Client: The target is the alphaproteobacterial chromosome partitioning protein ParB, possibly just one domain: MMNEVLVRLDEIYVPVKLRKTLDEAEIEKIAESVMAEEAQRPVQVRQGKGRYVLISGLNQLEAVRALGEDTIQALIVQARRT

The starting binder is a nanobody: QVQLQESGGGLVQAGGSLRLSCAASGRVEGVRAYGWFRQAPGTEREFVAAIVWDSDLTYYADSVKGRFTISIDKAKNTVYLQMNSLKPEDTAVYYCAAKKGGPLGGSTTYWGQGTQVTVSS

Here is the predicted structure of the unmutated complex.
Amino acid sequence: MMNEVLVRLDEIYVPVKLRKTLDEAEIEKIAESVMAEEAQRPVQVRQGKGRYVLISGLNQLEAVRALGEDTIQALIVQARRT
Amino acid sequence: QVQLQESGGGLVQAGGSLRLSCAASGRVEGVRAYGWFRQAPGTEREFVAAIVWDSDLTYYADSVKGRFTISIDKAKNTVYLQMNSLKPEDTAVYYCAAKKGGPLGGSTTYWGQGTQVTVSS
Repeated sequence: MMNEVLVRLDEIYVPVKLRKTLDEAEIEKIAESVMAEEAQRPVQVRQGKGRYVLISGLNQLEAVRALGEDTIQALIVQARRT
Repeated sequence: QVQLQESGGGLVQAGGSLRLSCAASGRVEGVRAYGWFRQAPGTEREFVAAIVWDSDLTYYADSVKGRFTISIDKAKNTVYLQMNSLKPEDTAVYYCAAKKGGPLGGSTTYWGQGTQVTVSS
């Protein structure tokens, strides 16, 4: 069972490398889905120093931000495996 | 908790214009975005346009870009959809939507009852 939590957008750091995954057409479709209250995929974050670090879901994050939301559903994942 | 009342629908010839209004009332503090959706018989409801309260950013479905304009009068909590160059394909019931955030996060969408727009050829 994975734990989904609401995380504030200002607590999520977006690594520069993820910007290559931006797709404005996808952001628009996600924004439509959010407006329609359709189920949303959580973003994946890891615990960083002081903030969470985004692992995946930049288009989801940007759609939620564009709609003026303060929080987003997130799965907190492990940074390393042992 | 949020009530939405649409108006301005009606019958219009192709190429014509209509302006829809959506008056929001009730506990509207905290609404983050308003939008318009439409549904023709036998189809799924489709997105038309949205406007974000804080930033005034707008979004449009590809099928209406350049023809429809969403706007908001914040003092009246009223959202407008100016529809120009109407086509028979725009015939649908148009629904206003409001997306409101909660105090602990998350959000809820409120829907109006709809207003009929019919575009004749």

Where do they meet?

Consultant: The site spans the target's helical residues from Glu28 to Ala36, plus Ala66 and Leu67, loop residues Glu37, Gly68 and Glu69, and strand residues Leu6 and Thr71. It mixes nonpolar side chains with acidic ones. Numbering runs sequentially along each chain, with no antibody scheme. Every structure and outcome here is a computed prediction, not an assay measurement.

Client: Does Val52→Glu + Thr109→Val make the binder better or worse?

Consultant: Worse, by prediction, with no reliable placement on the target. The binder's Val52, in CDR2, lies against target Leu67, while Thr109, in CDR3, hydrogen-bonds to the backbone of target Met35 and contacts Glu37. A charge beside leucine or the lost hydroxyl could be responsible.

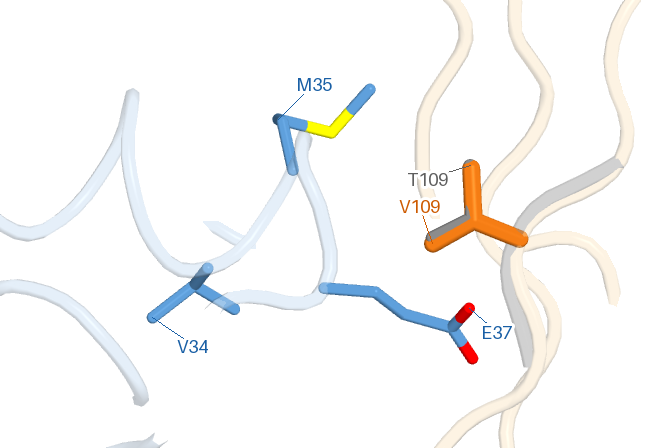
Thr109→Val overlaid on the parent's pose near target Val34, Met35 and Glu37, with the old side chain gray, the new orange and the target blue. These views use one predicted model apiece and draw its polar contacts as dashes; the text follows the consensus of the predictions, so the two can differ.

Client: Would you expect Thr109→Val alone to loosen the hold?

Consultant: Yes, the predicted hold loosens, and the pose becomes uncertain. Valine has nearly threonine's shape but no hydroxyl, so the hydrogen bond to the target's Met35 backbone probably matters.

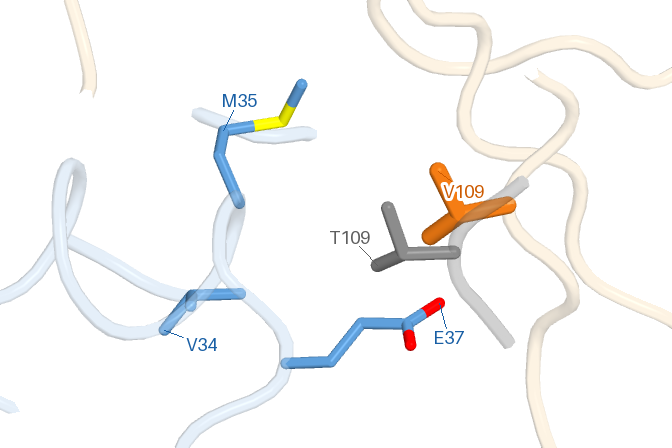
Thr109→Val beside target Val34, Met35 and Glu37.

Client: Is Leu104→Asp a help, a hindrance or neither?

Consultant: Neither, in the prediction. Both side chains at this CDR3 position only graze target Leu6, which may explain the tolerance. The binder's Gly105 gains a backbone hydrogen bond to target Thr71, without evident benefit. The starting design remains the parent sequence.

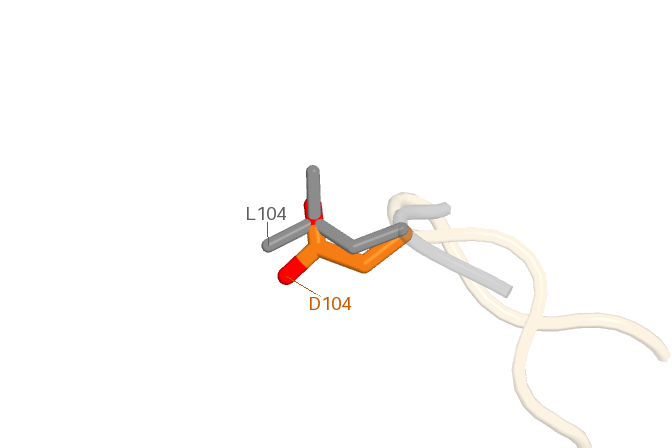
Leu104→Asp, with no target residue near enough to draw.

Client: Is Tyr59→Gln an upgrade?

Consultant: No, a predicted downgrade, leaving no dependable pose. Tyr59, in CDR2, only brushes target Ala66, so its contacts explain little. Perhaps a broad ring covers this surface better than a flexible amide.

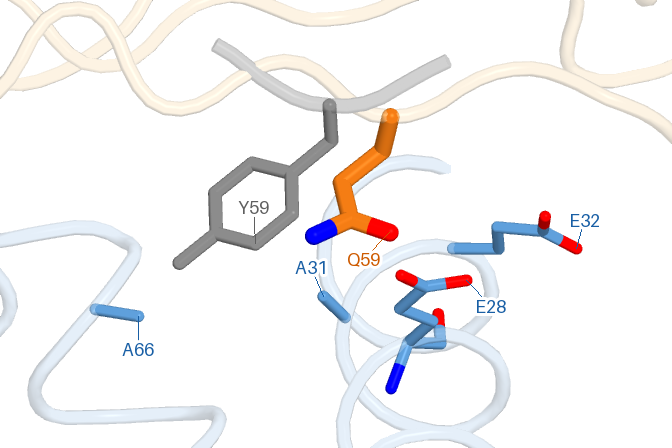
Tyr59→Gln near target Glu28, Ala31, Glu32 and Ala66.

Client: Do we get a better or worse binder from Gly35→Leu + Tyr59→Thr?

Consultant: A worse one is predicted, again without a trustworthy pose. The binder's Gly35, in CDR1, lightly touches target Met35, and leucine may crowd that spot. Position 59 also loses its ring, so neither mutation can be singled out.

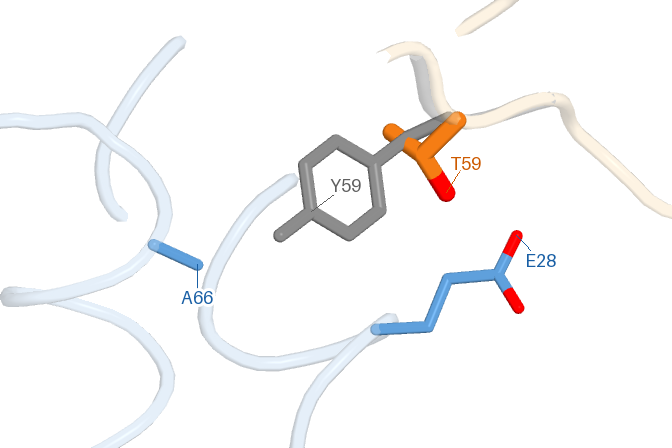
Tyr59→Thr overlaid on the parent's pose near target Glu28 and Ala66.

Client: Should Arg32→Asn + Leu57→Lys loosen the grip?

Consultant: No, the modelled grip tightens, and this becomes the parent sequence. In CDR1, Arg32 forms salt bridges with target Glu69 and Asp70, whereas Asn32 rests against Gly68. In CDR2, Leu57 skims target Ala66, while Lys57 has no lasting contact. Elsewhere, the binder's Lys99 now pairs with Glu69, and its Gly106 backbone bonds to Thr71. The smaller residue at 32 may let CDR3 settle, though the mutations' effects cannot be separated.

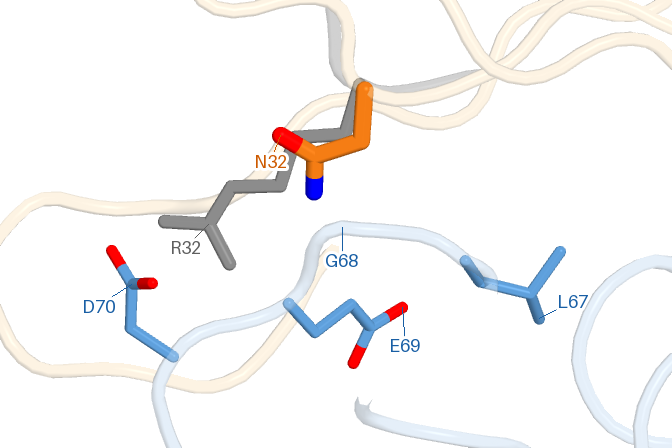
Arg32→Asn beside target Leu67, Gly68, Glu69 and Asp70.

Client: What is your verdict on Tyr34→Asp + Gly105→Tyr?

Consultant: A major predicted hindrance, with no convincing pose. The binder's Tyr34, in CDR1, grazes target Met35, and Gly105, in CDR3, grazes Leu6 and Thr71. Aspartate might unsettle the nanobody's fold, or tyrosine might not fit where glycine sits; such light contacts don't say which.

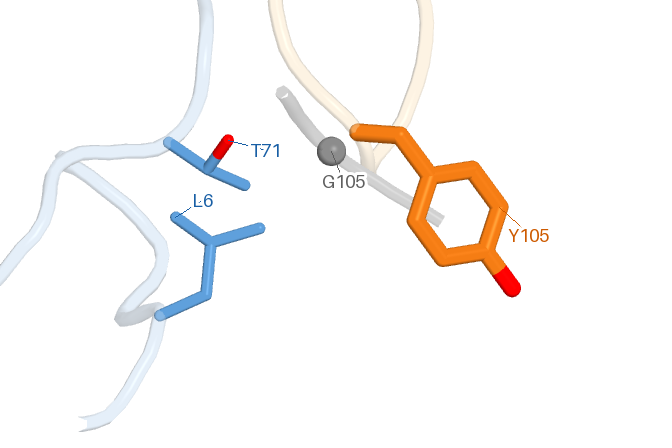
Gly105→Tyr near target Leu6 and Thr71.

Client: Does Ser107→Asp count as an upgrade?

Consultant: No, a steep computed downgrade, and the placement turns unreliable. Ser107, in CDR3, hydrogen-bonds to target Glu69. Aspartate likely replaces that donor with a repelling negative charge.

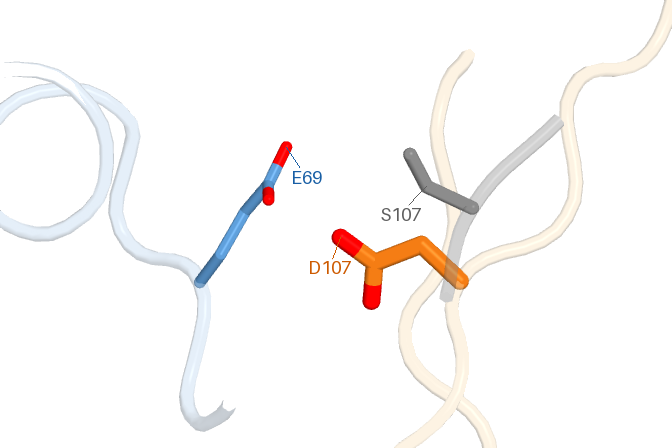
Ser107→Asp beside target Glu69.

Client: Is the binder better or worse with Asn32→Ser + Tyr34→Phe?

Consultant: Neither; it is predicted to stay comparable. Ser32 keeps the contact with target Gly68 and adds a hydrogen bond to Leu67's backbone, while Phe34 brushes Met35 just as tyrosine does. Both swaps appear tolerated, but the parent sequence keeps Asn32 and Tyr34.

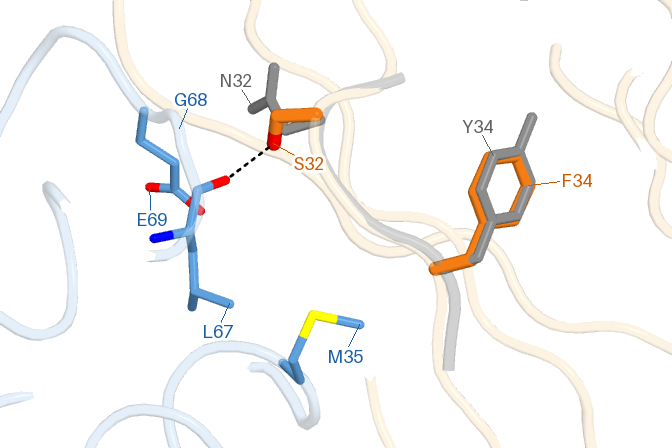
Asn32→Ser + Tyr34→Phe near target Met35, Leu67, Gly68 and Glu69.

Client: Would you expect Lys99→Leu to weaken the hold?

Consultant: No, the expected hold strengthens. Lys99, in CDR3, lies against target Val34 and Met35 and forms a salt bridge with Glu69; leucine nestles against Met35, Leu67 and Glu69. The binder's framework Trp111 gains contact with Ala36 and a hydrogen bond to Glu37, while Thr109 loses one to Glu37. A nonpolar side chain probably suits this greasy patch better than a charge that must shed water. Leu99 joins the parent sequence.

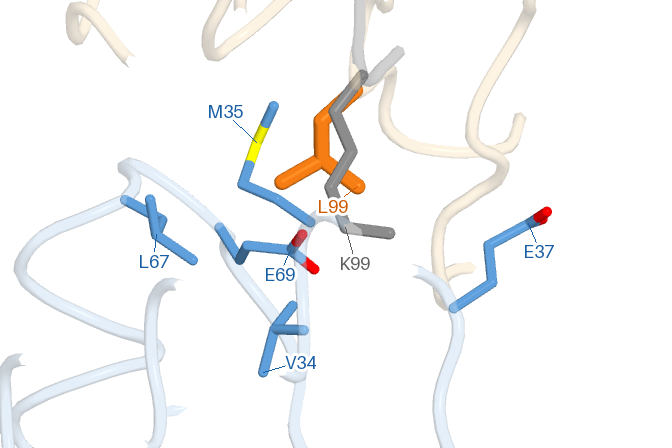
Lys99→Leu among target Val34, Met35, Glu37, Leu67 and Glu69.

Client: Does Tyr59→Trp + Gly106→Phe help, hinder or do neither?

Consultant: It helps, by prediction, and both mutations carry forward. In the parent, Tyr59 covers target Glu28 and Ala31; tryptophan's larger ring also reaches Ala66 and Leu67. In CDR3, Phe106 leans on target Leu6, and the backbone hydrogen bond to Thr71 shifts from binder position 106 to Gly105. The binder's Asn32 also bonds to Glu69, and Lys57 meets Ala66. Wider nonpolar coverage is a plausible cause, with neither ring credited alone.

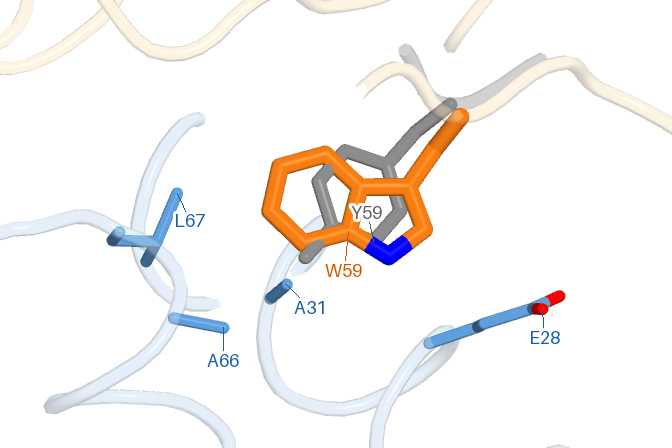
Tyr59→Trp against target Glu28, Ala31, Ala66 and Leu67.

Client: Is Ser55→Ile + Thr109→Val an upgrade?

Consultant: No, a large predicted downgrade, without a credible pose. Ser55, in CDR2, makes no consistent target contact, while Thr109 bonds to the target's Met35 backbone and to Glu37. Valine at 109 is unfavorable by itself in the earlier design, making it the likelier cause, although isoleucine may contribute.

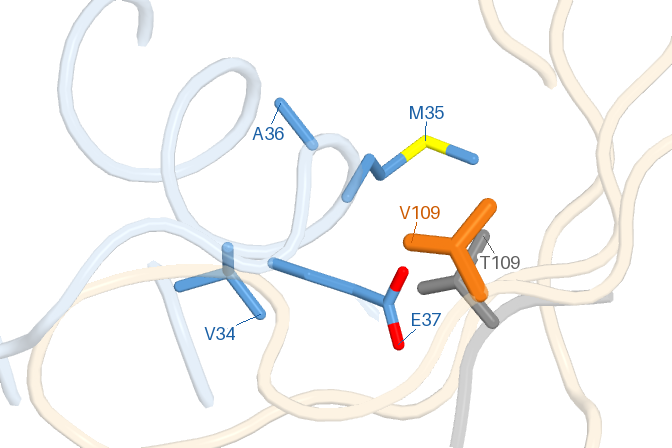
Thr109→Val overlaid on the parent's pose near target Val34, Met35, Ala36 and Glu37.

Client: Does Asp56→Gly + Thr108→Arg give a better or worse binder?

Consultant: Neither; predicted binding is similar, so the parent sequence stands. Position 56, in CDR2, has no steady partner either way. In CDR3, Arg108 only skims target Glu37, as threonine does. An opposite charge nearby evidently doesn't guarantee a salt bridge.

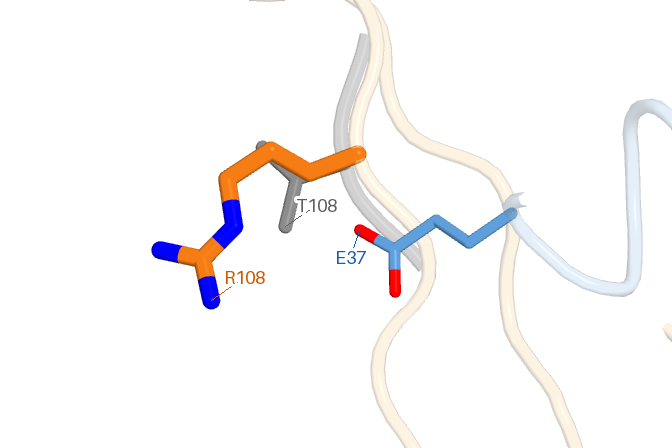
Thr108→Arg near target Glu37.

Client: Should Trp59→Tyr + Phe106→Ser loosen the hold?

Consultant: Yes, it loosens in the model. Tyrosine keeps target Glu28 and Ala31 but gives up Ala66 and Leu67, and serine scarcely reaches Leu6. The binder's Lys57 also leaves Ala66. Its framework Lys65 gains a salt bridge with Glu28, apparently too little to offset the lost packing.

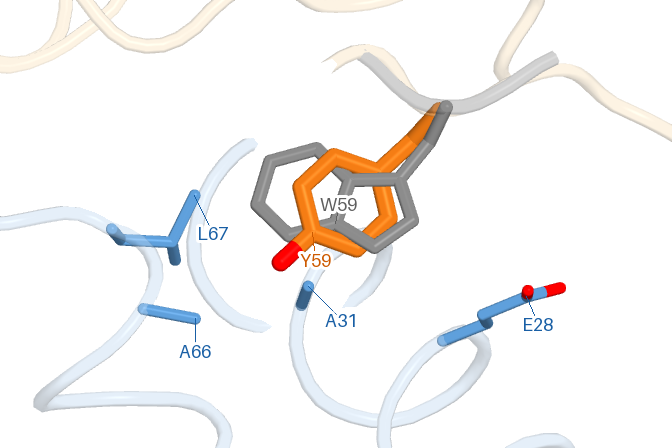
Trp59→Tyr near target Glu28, Ala31, Ala66 and Leu67.

Client: How do you judge Val31→Ile + Trp59→Tyr: help, hindrance or neither?

Consultant: A severe hindrance, as computed. Neither residue at 31, in CDR1, holds a target contact. Tyr59 again falls short of target Ala66 and Leu67, and the binder's Lys57 trades Ala66 for a salt bridge with Glu24. These contacts don't explain why the drop is so large.

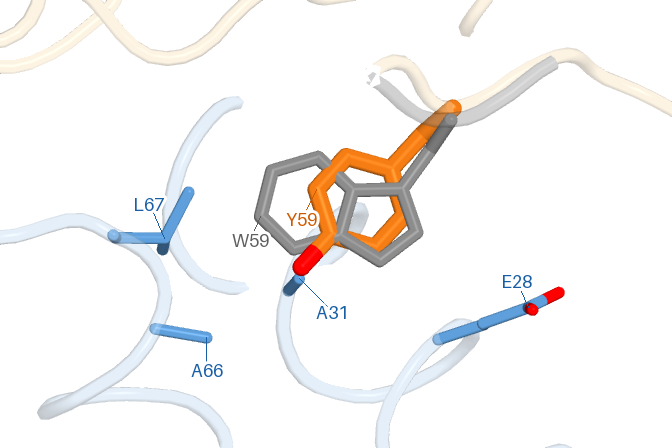
Trp59→Tyr alongside target Glu28, Ala31, Ala66 and Leu67.

Client: Would Tyr34→Met + Trp59→Tyr be an upgrade?

Consultant: No, a predicted downgrade. The binder's Met34 grazes target Met35 just as tyrosine does, while Tyr59 loses Ala66 and Leu67, though Lys65 pairs with Glu28. Every return to tyrosine fares worse, which suggests tryptophan's reach matters, although it is never changed alone.

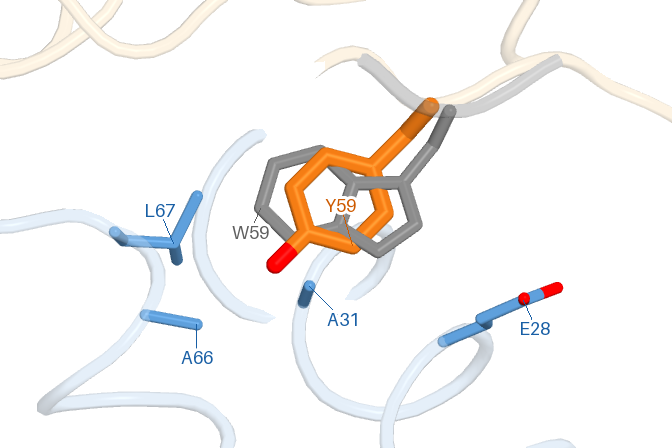
Trp59→Tyr beside target Glu28, Ala31, Ala66 and Leu67.

Client: Which design is best overall?

Consultant: The one carrying Arg32→Asn + Leu57→Lys + Tyr59→Trp + Lys99→Leu + Gly106→Phe. It is predicted to bind far better than the start, with moderate confidence in its interface. Its sequence is: QVQLQESGGGLVQAGGSLRLSCAASGRVEGVNAYGWFRQAPGTEREFVAAIVWDSDKTWYADSVKGRFTISIDKAKNTVYLQMNSLKPEDTAVYYCAALKGGPLGFSTTYWGQGTQVTVSS

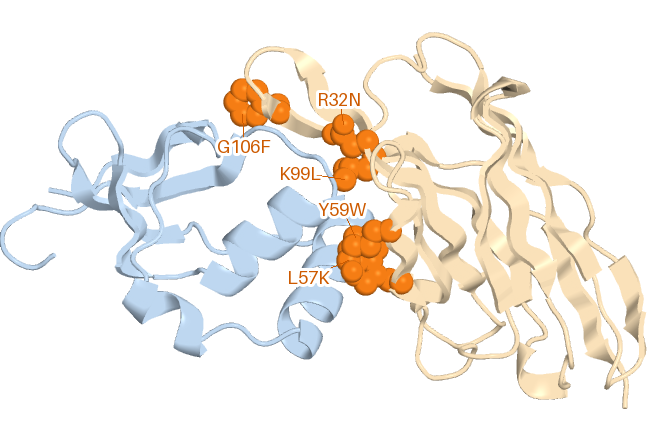
The whole final complex, with the target pale blue, the binder pale orange and side chains that differ from the start as orange spheres.

Client: What does this target want from a binder?

Consultant: The predictions favor nonpolar coverage of the target's Met35, Leu67 and neighboring alanines. On the binder, that means leucine at 99 and a large aromatic at 59, with Phe106 reaching target Leu6. Ala33, Phe37, Phe47, Val52 and Trp111 complete the packing, though their individual contributions are untested.

They also favor small hydrogen-bond donors: Thr109 for the target's Met35 backbone and Ser107 for Glu69. A compact polar residue, asparagine or serine, suits binder position 32, while 56, 104 and 108 tolerate the changes tried.

They disfavor removing the hydroxyl at 109, placing an acid at 107 and shrinking the ring at 59. Bulk at the binder's Gly35 or Gly105 and acids at 34 or 52 are suspect too, though seen only in paired mutations. Despite the site's many acids, the predictions favor close packing and well-placed hydrogen bonds over extra salt bridges.